Researcher: The target is tautomerase: MPLLQFETTVEMTVQQKRSFADAVRTSYSRRMQTGTGHVAVVIRPRGAGELSIGRQTDDDRLLFLDAEIRSGRTFEQKRSFALEVMDLTADEFDVPEPNMKVVFTEHEGRQMMGYDRVGSDWNPDEETDT

The starting nanobody, numbered sequentially like the target, is: QLQLVESGGGLVQPGGSLRLSCEASGFDSITNVRGWYRQAPGKQRELVAFITSFGNTNYADSVKGRFTISRDNAKNTVYLQMNSLRPEDTAIYYCAKGERKRLKREGAGDVYWGKGTPVTVSS

In silico complex, binder last:
Amino acid sequence: MPLLQFETTVEMTVQQKRSFADAVRTSYSRRMQTGTGHVAVVIRPRGAGELSIGRQTDDDRLLFLDAEIRSGRTFEQKRSFALEVMDLTADEFDVPEPNMKVVFTEHEGRQMMGYDRVGSDWNPDEETDT
Amino acid sequence: QLQLVESGGGLVQPGGSLRLSCEASGFDSITNVRGWYRQAPGKQRELVAFITSFGNTNYADSVKGRFTISRDNAKNTVYLQMNSLRPEDTAIYYCAKGERKRLKREGAGDVYWGKGTPVTVSS
Repeated sequence: MPLLQFETTVEMTVQQKRSFADAVRTSYSRRMQTGTGHVAVVIRPRGAGELSIGRQTDDDRLLFLDAEIRSGRTFEQKRSFALEVMDLTADEFDVPEPNMKVVFTEHEGRQMMGYDRVGSDWNPDEETDT
Repeated sequence: QLQLVESGGGLVQPGGSLRLSCEASGFDSITNVRGWYRQAPGKQRELVAFITSFGNTNYADSVKGRFTISRDNAKNTVYLQMNSLRPEDTAIYYCAKGERKRLKREGAGDVYWGKGTPVTVSS
């Protein structure tokens, strides 16, 4: 039931946004061990001066992720997902490594829901679909 | 284990064409930057072309307009179409895969190499 919220100054076409979201959902499914169908991705474009981080390079390309997820994953699972997202961002959009940040916020599974279901805590028996 | 298998090299006359293929297997990363390098006798290995997961391409100046890199994701295969070949294109061509960064920026992440396929352009 994750809600993955991206803030970025990278200018993306609609197709680039779709490709990025699909890749992020695939990474989440594989590294976080869950299905893709409940992985929500938000991309919020930001203009000049609206994003910054103290270590940033002279390049104004930035990307931040606030990942709202269910409790229960290991640090290693979360770190693997975060690294893969940052690698994708560097490879496809030339965002410098110092210009990226990822934060996880964990919730009890029942605090995350869709129209016809309430989430449950993650457990290691969940299957991927990718 | 990651495997990269090249094919399509050979002997060709100047002005001719060849199509190199590189099939990859044994990886599950969403980052999949693929490329071609070449090494002529007595020279350093040089980048020829690369293609990112989203299909963005880059070419060395010496091959722009003559070579085209493409990919077939269903077959996990990358191609190098080489047209208008010249004797100076003679080299061993290596398929490559990078994990973190464009292959042009070596040293920032792991790069995996194939065994190479020889291309000879001579009359």

Modeller: Every structure here is modelled, and every binding effect is predicted rather than measured.

Researcher: Judge the nanobody's S29D/I30Y/V33L design: does binding drop?

Modeller: Yes, predicted binding drops. In the starting design, our template, CDR1's S29 hydrogen-bonds to target E84, I30 rests against target helix residues including A23 and L88, and V33 meets target D91. The variant has no reliable pose, so charge repulsion and crowding are only possibilities.

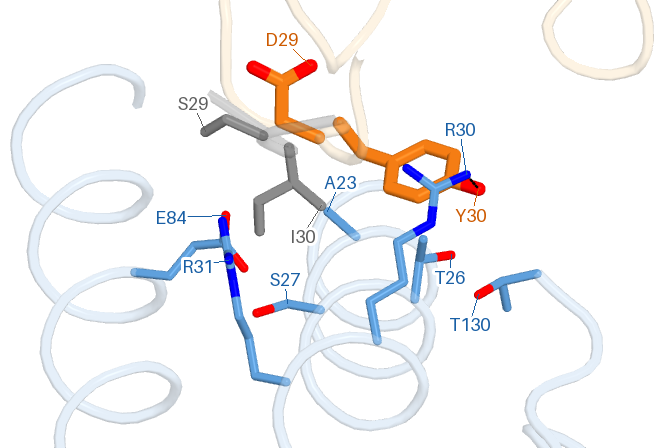
I30Y and S29D near target A23 and E84, with old side chains gray, new ones orange and target residues blue. Throughout, dashed lines are the polar contacts of just the one model drawn; the text counts only contacts that most of the models share.

Researcher: Is V33H/T52Y/K101R a stronger binder than the template?

Modeller: No, it is predicted weaker. The template's T52 hydrogen-bonds to target E92, and its K101 forms a salt bridge with target E97. Arginine keeps that charge and the two rings add bulk, but their placement is uncertain.

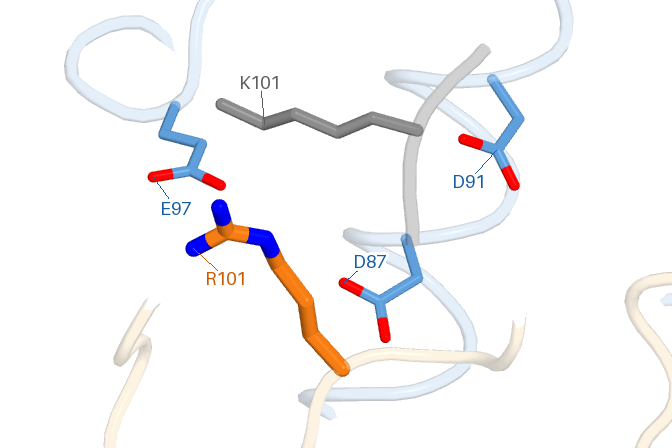
K101R laid onto the template's pose, near target D91 and E97.

Researcher: Which way does S29N/T31I/R102K shift affinity?

Modeller: Downward; affinity likely drops. Binder T31 lies against target D87 and L88, while R102 has no steady partner. Isoleucine removes a hydroxyl and asparagine could disturb the bond to target E84, though no dependable pose supports either explanation.

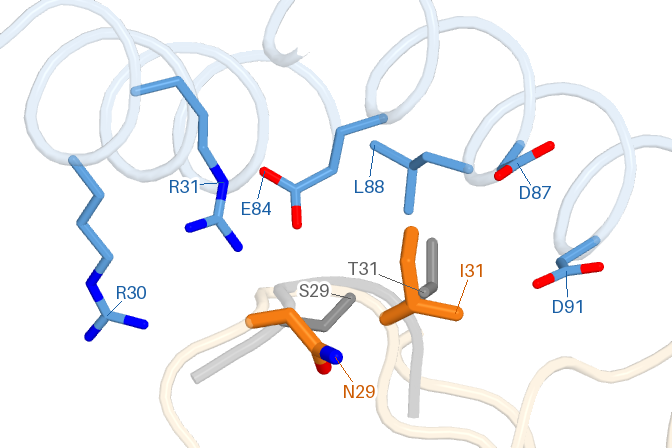
T31I and S29N near target E84, D87 and L88.

Researcher: Briefly: D28Q/T52Y/R102H and binding?

Modeller: The prediction is impaired binding, with an unresolved pose. Binder D28 pairs with target R31, a salt bridge neutral glutamine cannot make, and tyrosine may fit poorly beside target E92.

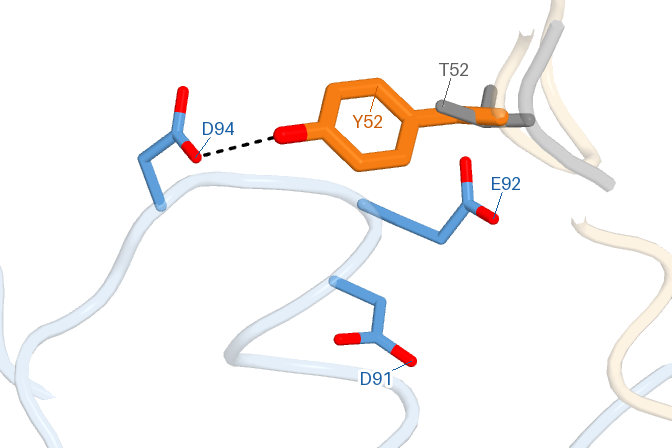
T52Y near target D91, E92 and D94.

Researcher: Does F54G/K101R/R102K favour binding or disfavour it?

Modeller: It is predicted to disfavour it. CDR2's F54 covers a largely hydrophobic target patch including F20, L88 and F93. Glycine would leave that bare, a plausible cause, although the pose is uncertain and two other substitutions accompany it.

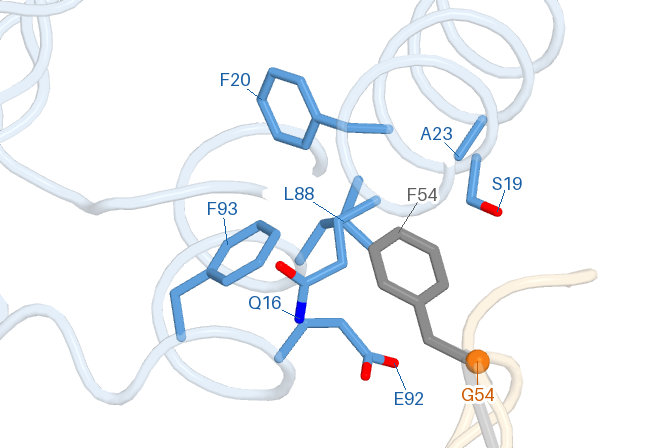
F54G laid onto the template's pose, near target F20, L88 and F93.

Researcher: I only have budget for designs that improve binding. Does N56K qualify?

Modeller: It qualifies; predicted binding goes up. N56 only grazes target E92, whereas lysine hydrogen-bonds to target D91's backbone and forms a salt bridge with D94. Its reach and charge appear to suit this acidic stretch. Elsewhere, binder R100 gains a salt bridge to target D91, while binder K101 loses its own to E97. This becomes the template.

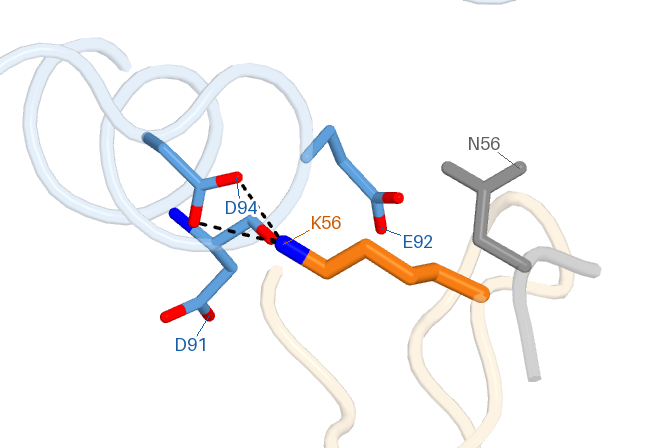
N56K near target D91, E92 and D94.

Researcher: Judge G55S/K56S/R102L: does binding drop?

Modeller: Yes, it drops sharply in the prediction. The template's K56 pairs with target D94, and its R102 now pairs with target D87 and E97. Removing both charges probably hurts, though no trustworthy pose emerges.

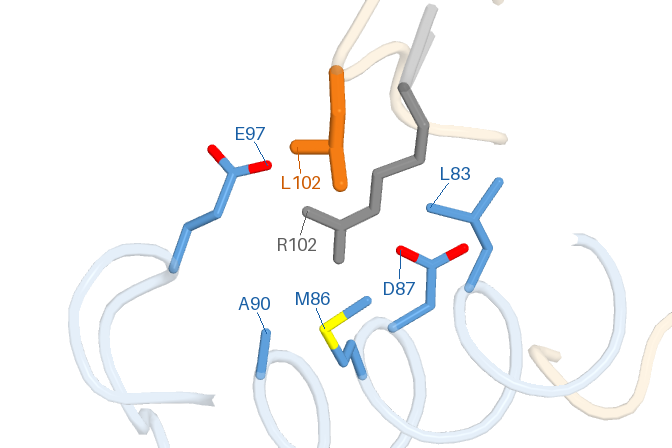
R102L laid onto the template's pose, near target L83, D87 and E97.

Researcher: Is S29D alone stronger than the template?

Modeller: No, it is predicted far weaker. Serine hydrogen-bonds to target E84; aspartate would set one negative charge beside another. Repulsion is an inference, since the variant cannot be placed reliably.

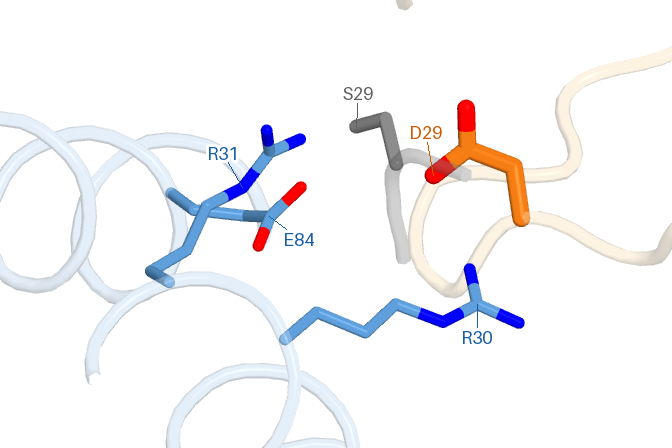
S29D near target R30, R31 and E84.

Researcher: Predict how S29N/I30K/T52K shifts affinity.

Modeller: Downward; affinity likely falls steeply. The hydroxyls bonding to target E84 and E92 both go, and a charge replaces the nonpolar binder I30. The new contacts are unclear, but adding lysines near this acidic surface seems insufficient.

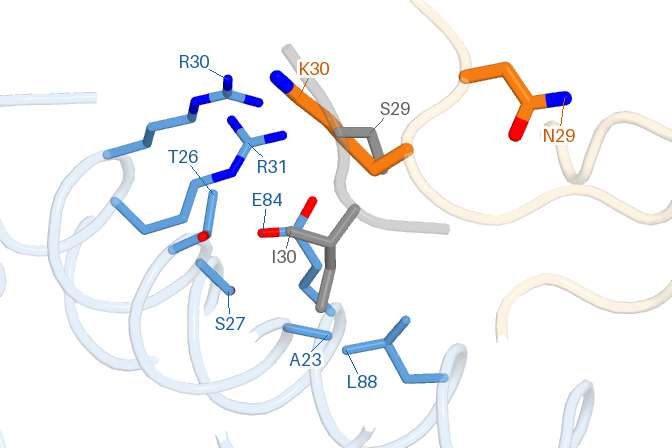
I30K and S29N near target A23, E84 and L88.

Researcher: Briefly: I30F/R102K/R105K and binding?

Modeller: It badly impairs predicted binding, leaving no convincing pose. Phenylalanine may be too bulky for I30's place between target A23 and L88. The lysines preserve charge, but perhaps not binder R102's salt-bridge geometry.

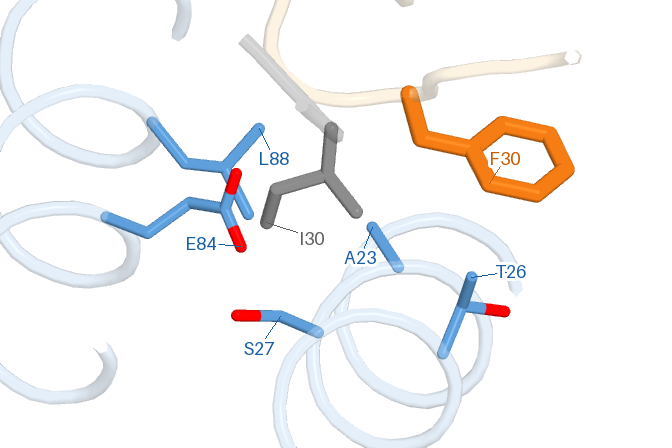
I30F near target A23, T26 and L88.

Researcher: Does F54M/R100K/R102G favour binding or disfavour it?

Modeller: Neither, the prediction suggests, so the template stays. Methionine retains the contacts with target F20, L88 and F93. The salt bridges from binder R100 and R102 vanish, so they may be dispensable, unless methionine compensates.

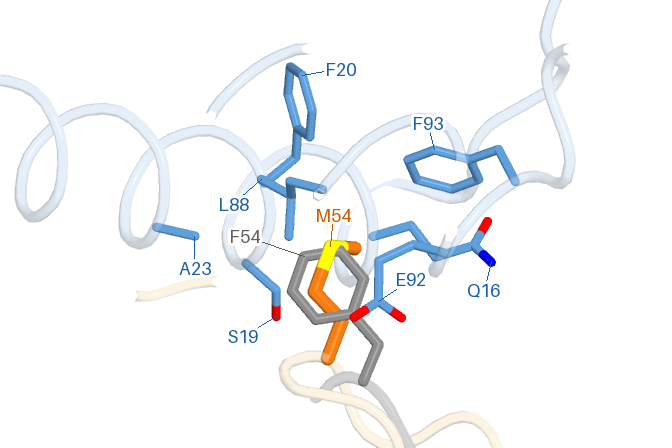
F54M near target Q16, F20, L88 and F93.

Researcher: Does I30M/S53Q/F54I earn a place in my budget?

Modeller: It doesn't; predicted binding goes down. Binder S53 and F54 make backbone hydrogen bonds with target E92, while I30 and F54 supply packing. Positions 30 and 54 stay hydrophobic, so shape may matter, but the pose is too uncertain to tell.

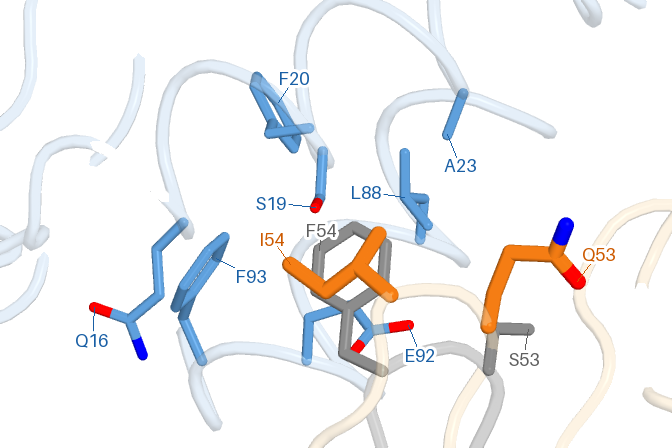
F54I and S53Q near target F20, E92 and F93.

Researcher: Judge D28Y/I30V/T52N: does binding drop?

Modeller: Yes, a large drop is predicted. Tyrosine cannot keep the salt bridge to target R31, valine offers less packing surface, and asparagine may disrupt the bond to target E92. No credible pose distinguishes these explanations.

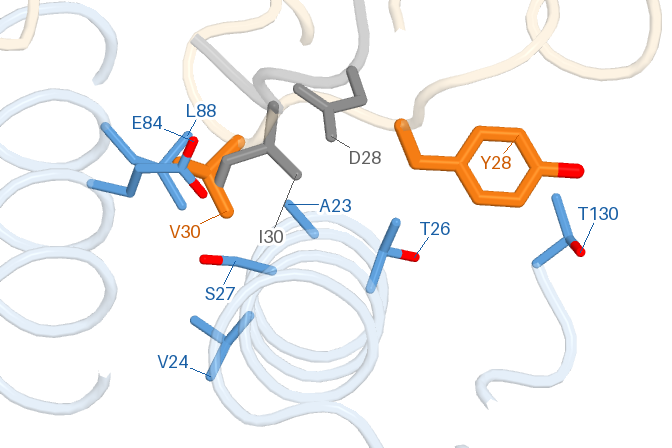
I30V and D28Y near target A23, T26 and S27.

Researcher: Is T31S/E99T/R100A stronger than the template?

Modeller: Yes, it is predicted stronger and becomes the template. Binder position 31 trades packing against target D87 and L88 for a hydrogen bond to D91. Binder A100 meets that same aspartate through packing and a backbone hydrogen bond, replacing arginine's salt bridge. E99T removes a negative charge near target acids, possibly easing repulsion. The three share the credit.

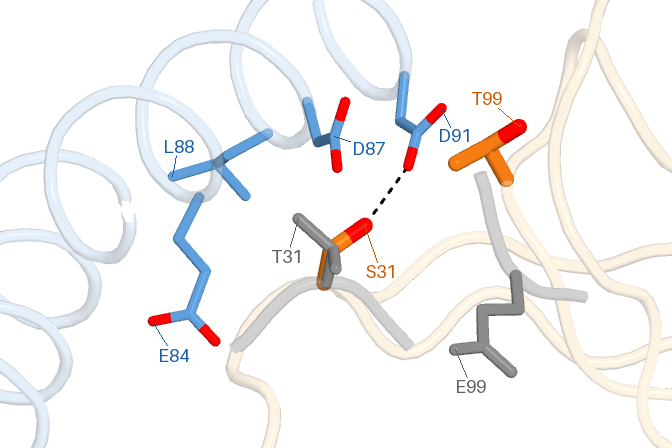
T31S and E99T near target D87, L88 and D91.

Researcher: Which way does T52A shift affinity?

Modeller: Downward; affinity likely drops greatly. Alanine lacks the hydroxyl that bonds to target E92 and only brushes the surface. Binder D28 also loses its salt bridge to target R31, suggesting that threonine helps position the wider interface.

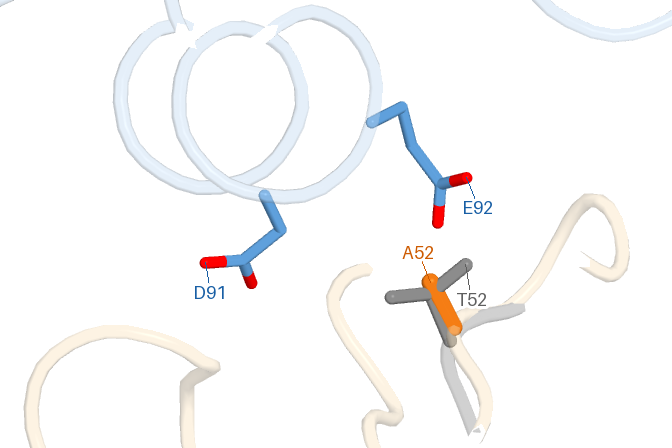
T52A near target D91 and E92.

Researcher: Briefly: R34L/F54L/E106G and binding?

Modeller: It improves predicted binding, and all three join the template. L54 keeps the packing against target F20 and L88 but gives up A23 and F93. Binder positions 34 and 106 have no steady contact before or after. Binder K104 gains a salt bridge to target D94, while binder K101 loses the one it had regained with E97. These mixed changes do not clearly explain the gain.

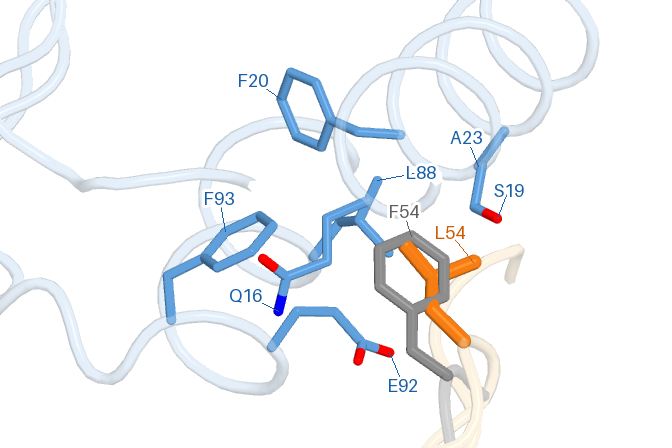
F54L near target S19, F20, L88 and E92.

Researcher: Does T52N/K56Y/A100H favour binding or disfavour it?

Modeller: It strongly disfavours it in the prediction. The replaced residues hold target D91, E92 and D94. Tyrosine removes lysine's charge and histidine may crowd target D91, although the new arrangement is unresolved.

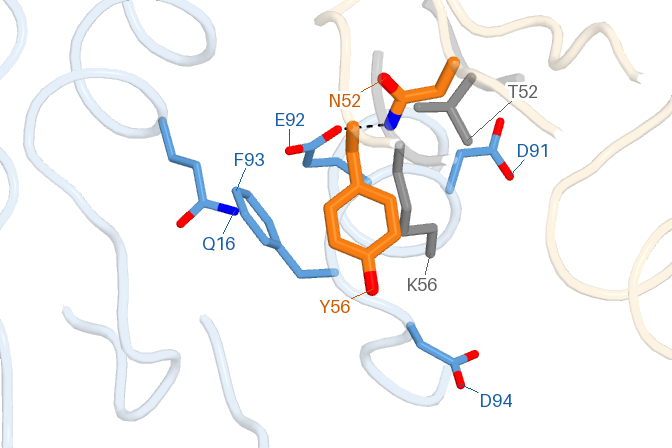
K56Y and T52N near target D91, E92 and D94.

Researcher: Which design is best overall?

Modeller: The one carrying T31S/R34L/F54L/N56K/E99T/R100A/E106G. It is predicted to bind far better than the start, with moderate confidence in its interface: QLQLVESGGGLVQPGGSLRLSCEASGFDSISNVLGWYRQAPGKQRELVAFITSLGKTNYADSVKGRFTISRDNAKNTVYLQMNSLRPEDTAIYYCAKGTAKRLKRGGAGDVYWGKGTPVTVSS

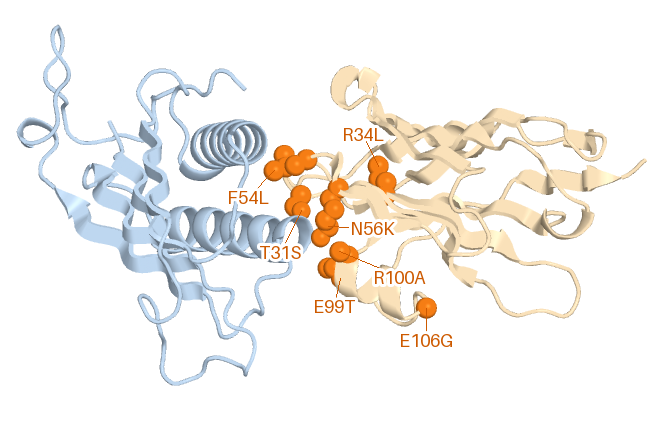
The final complex, with the target pale blue, the binder pale orange and side chains differing from the start as orange spheres.

Researcher: What does this target want from a binder?

Modeller: The predictions favour hydrogen-bond donors and well-placed positive charge around target D91, E92 and D94. Single substitutions support threonine at binder position 52 and lysine at 56. Small residues at binder 31 and 100 also appear to suit target D91, though that evidence comes from a combined change.

With the same caution, the predictions favour keeping binder D28 opposite target R31, I30 against the target helices, and a sizeable hydrophobic residue such as leucine at 54, over target F20 and L88. They argue against aspartate at binder 29 and alanine at 52 and, less directly, against aromatic or charged residues at 30, glycine at 54 and losing the charge at 56.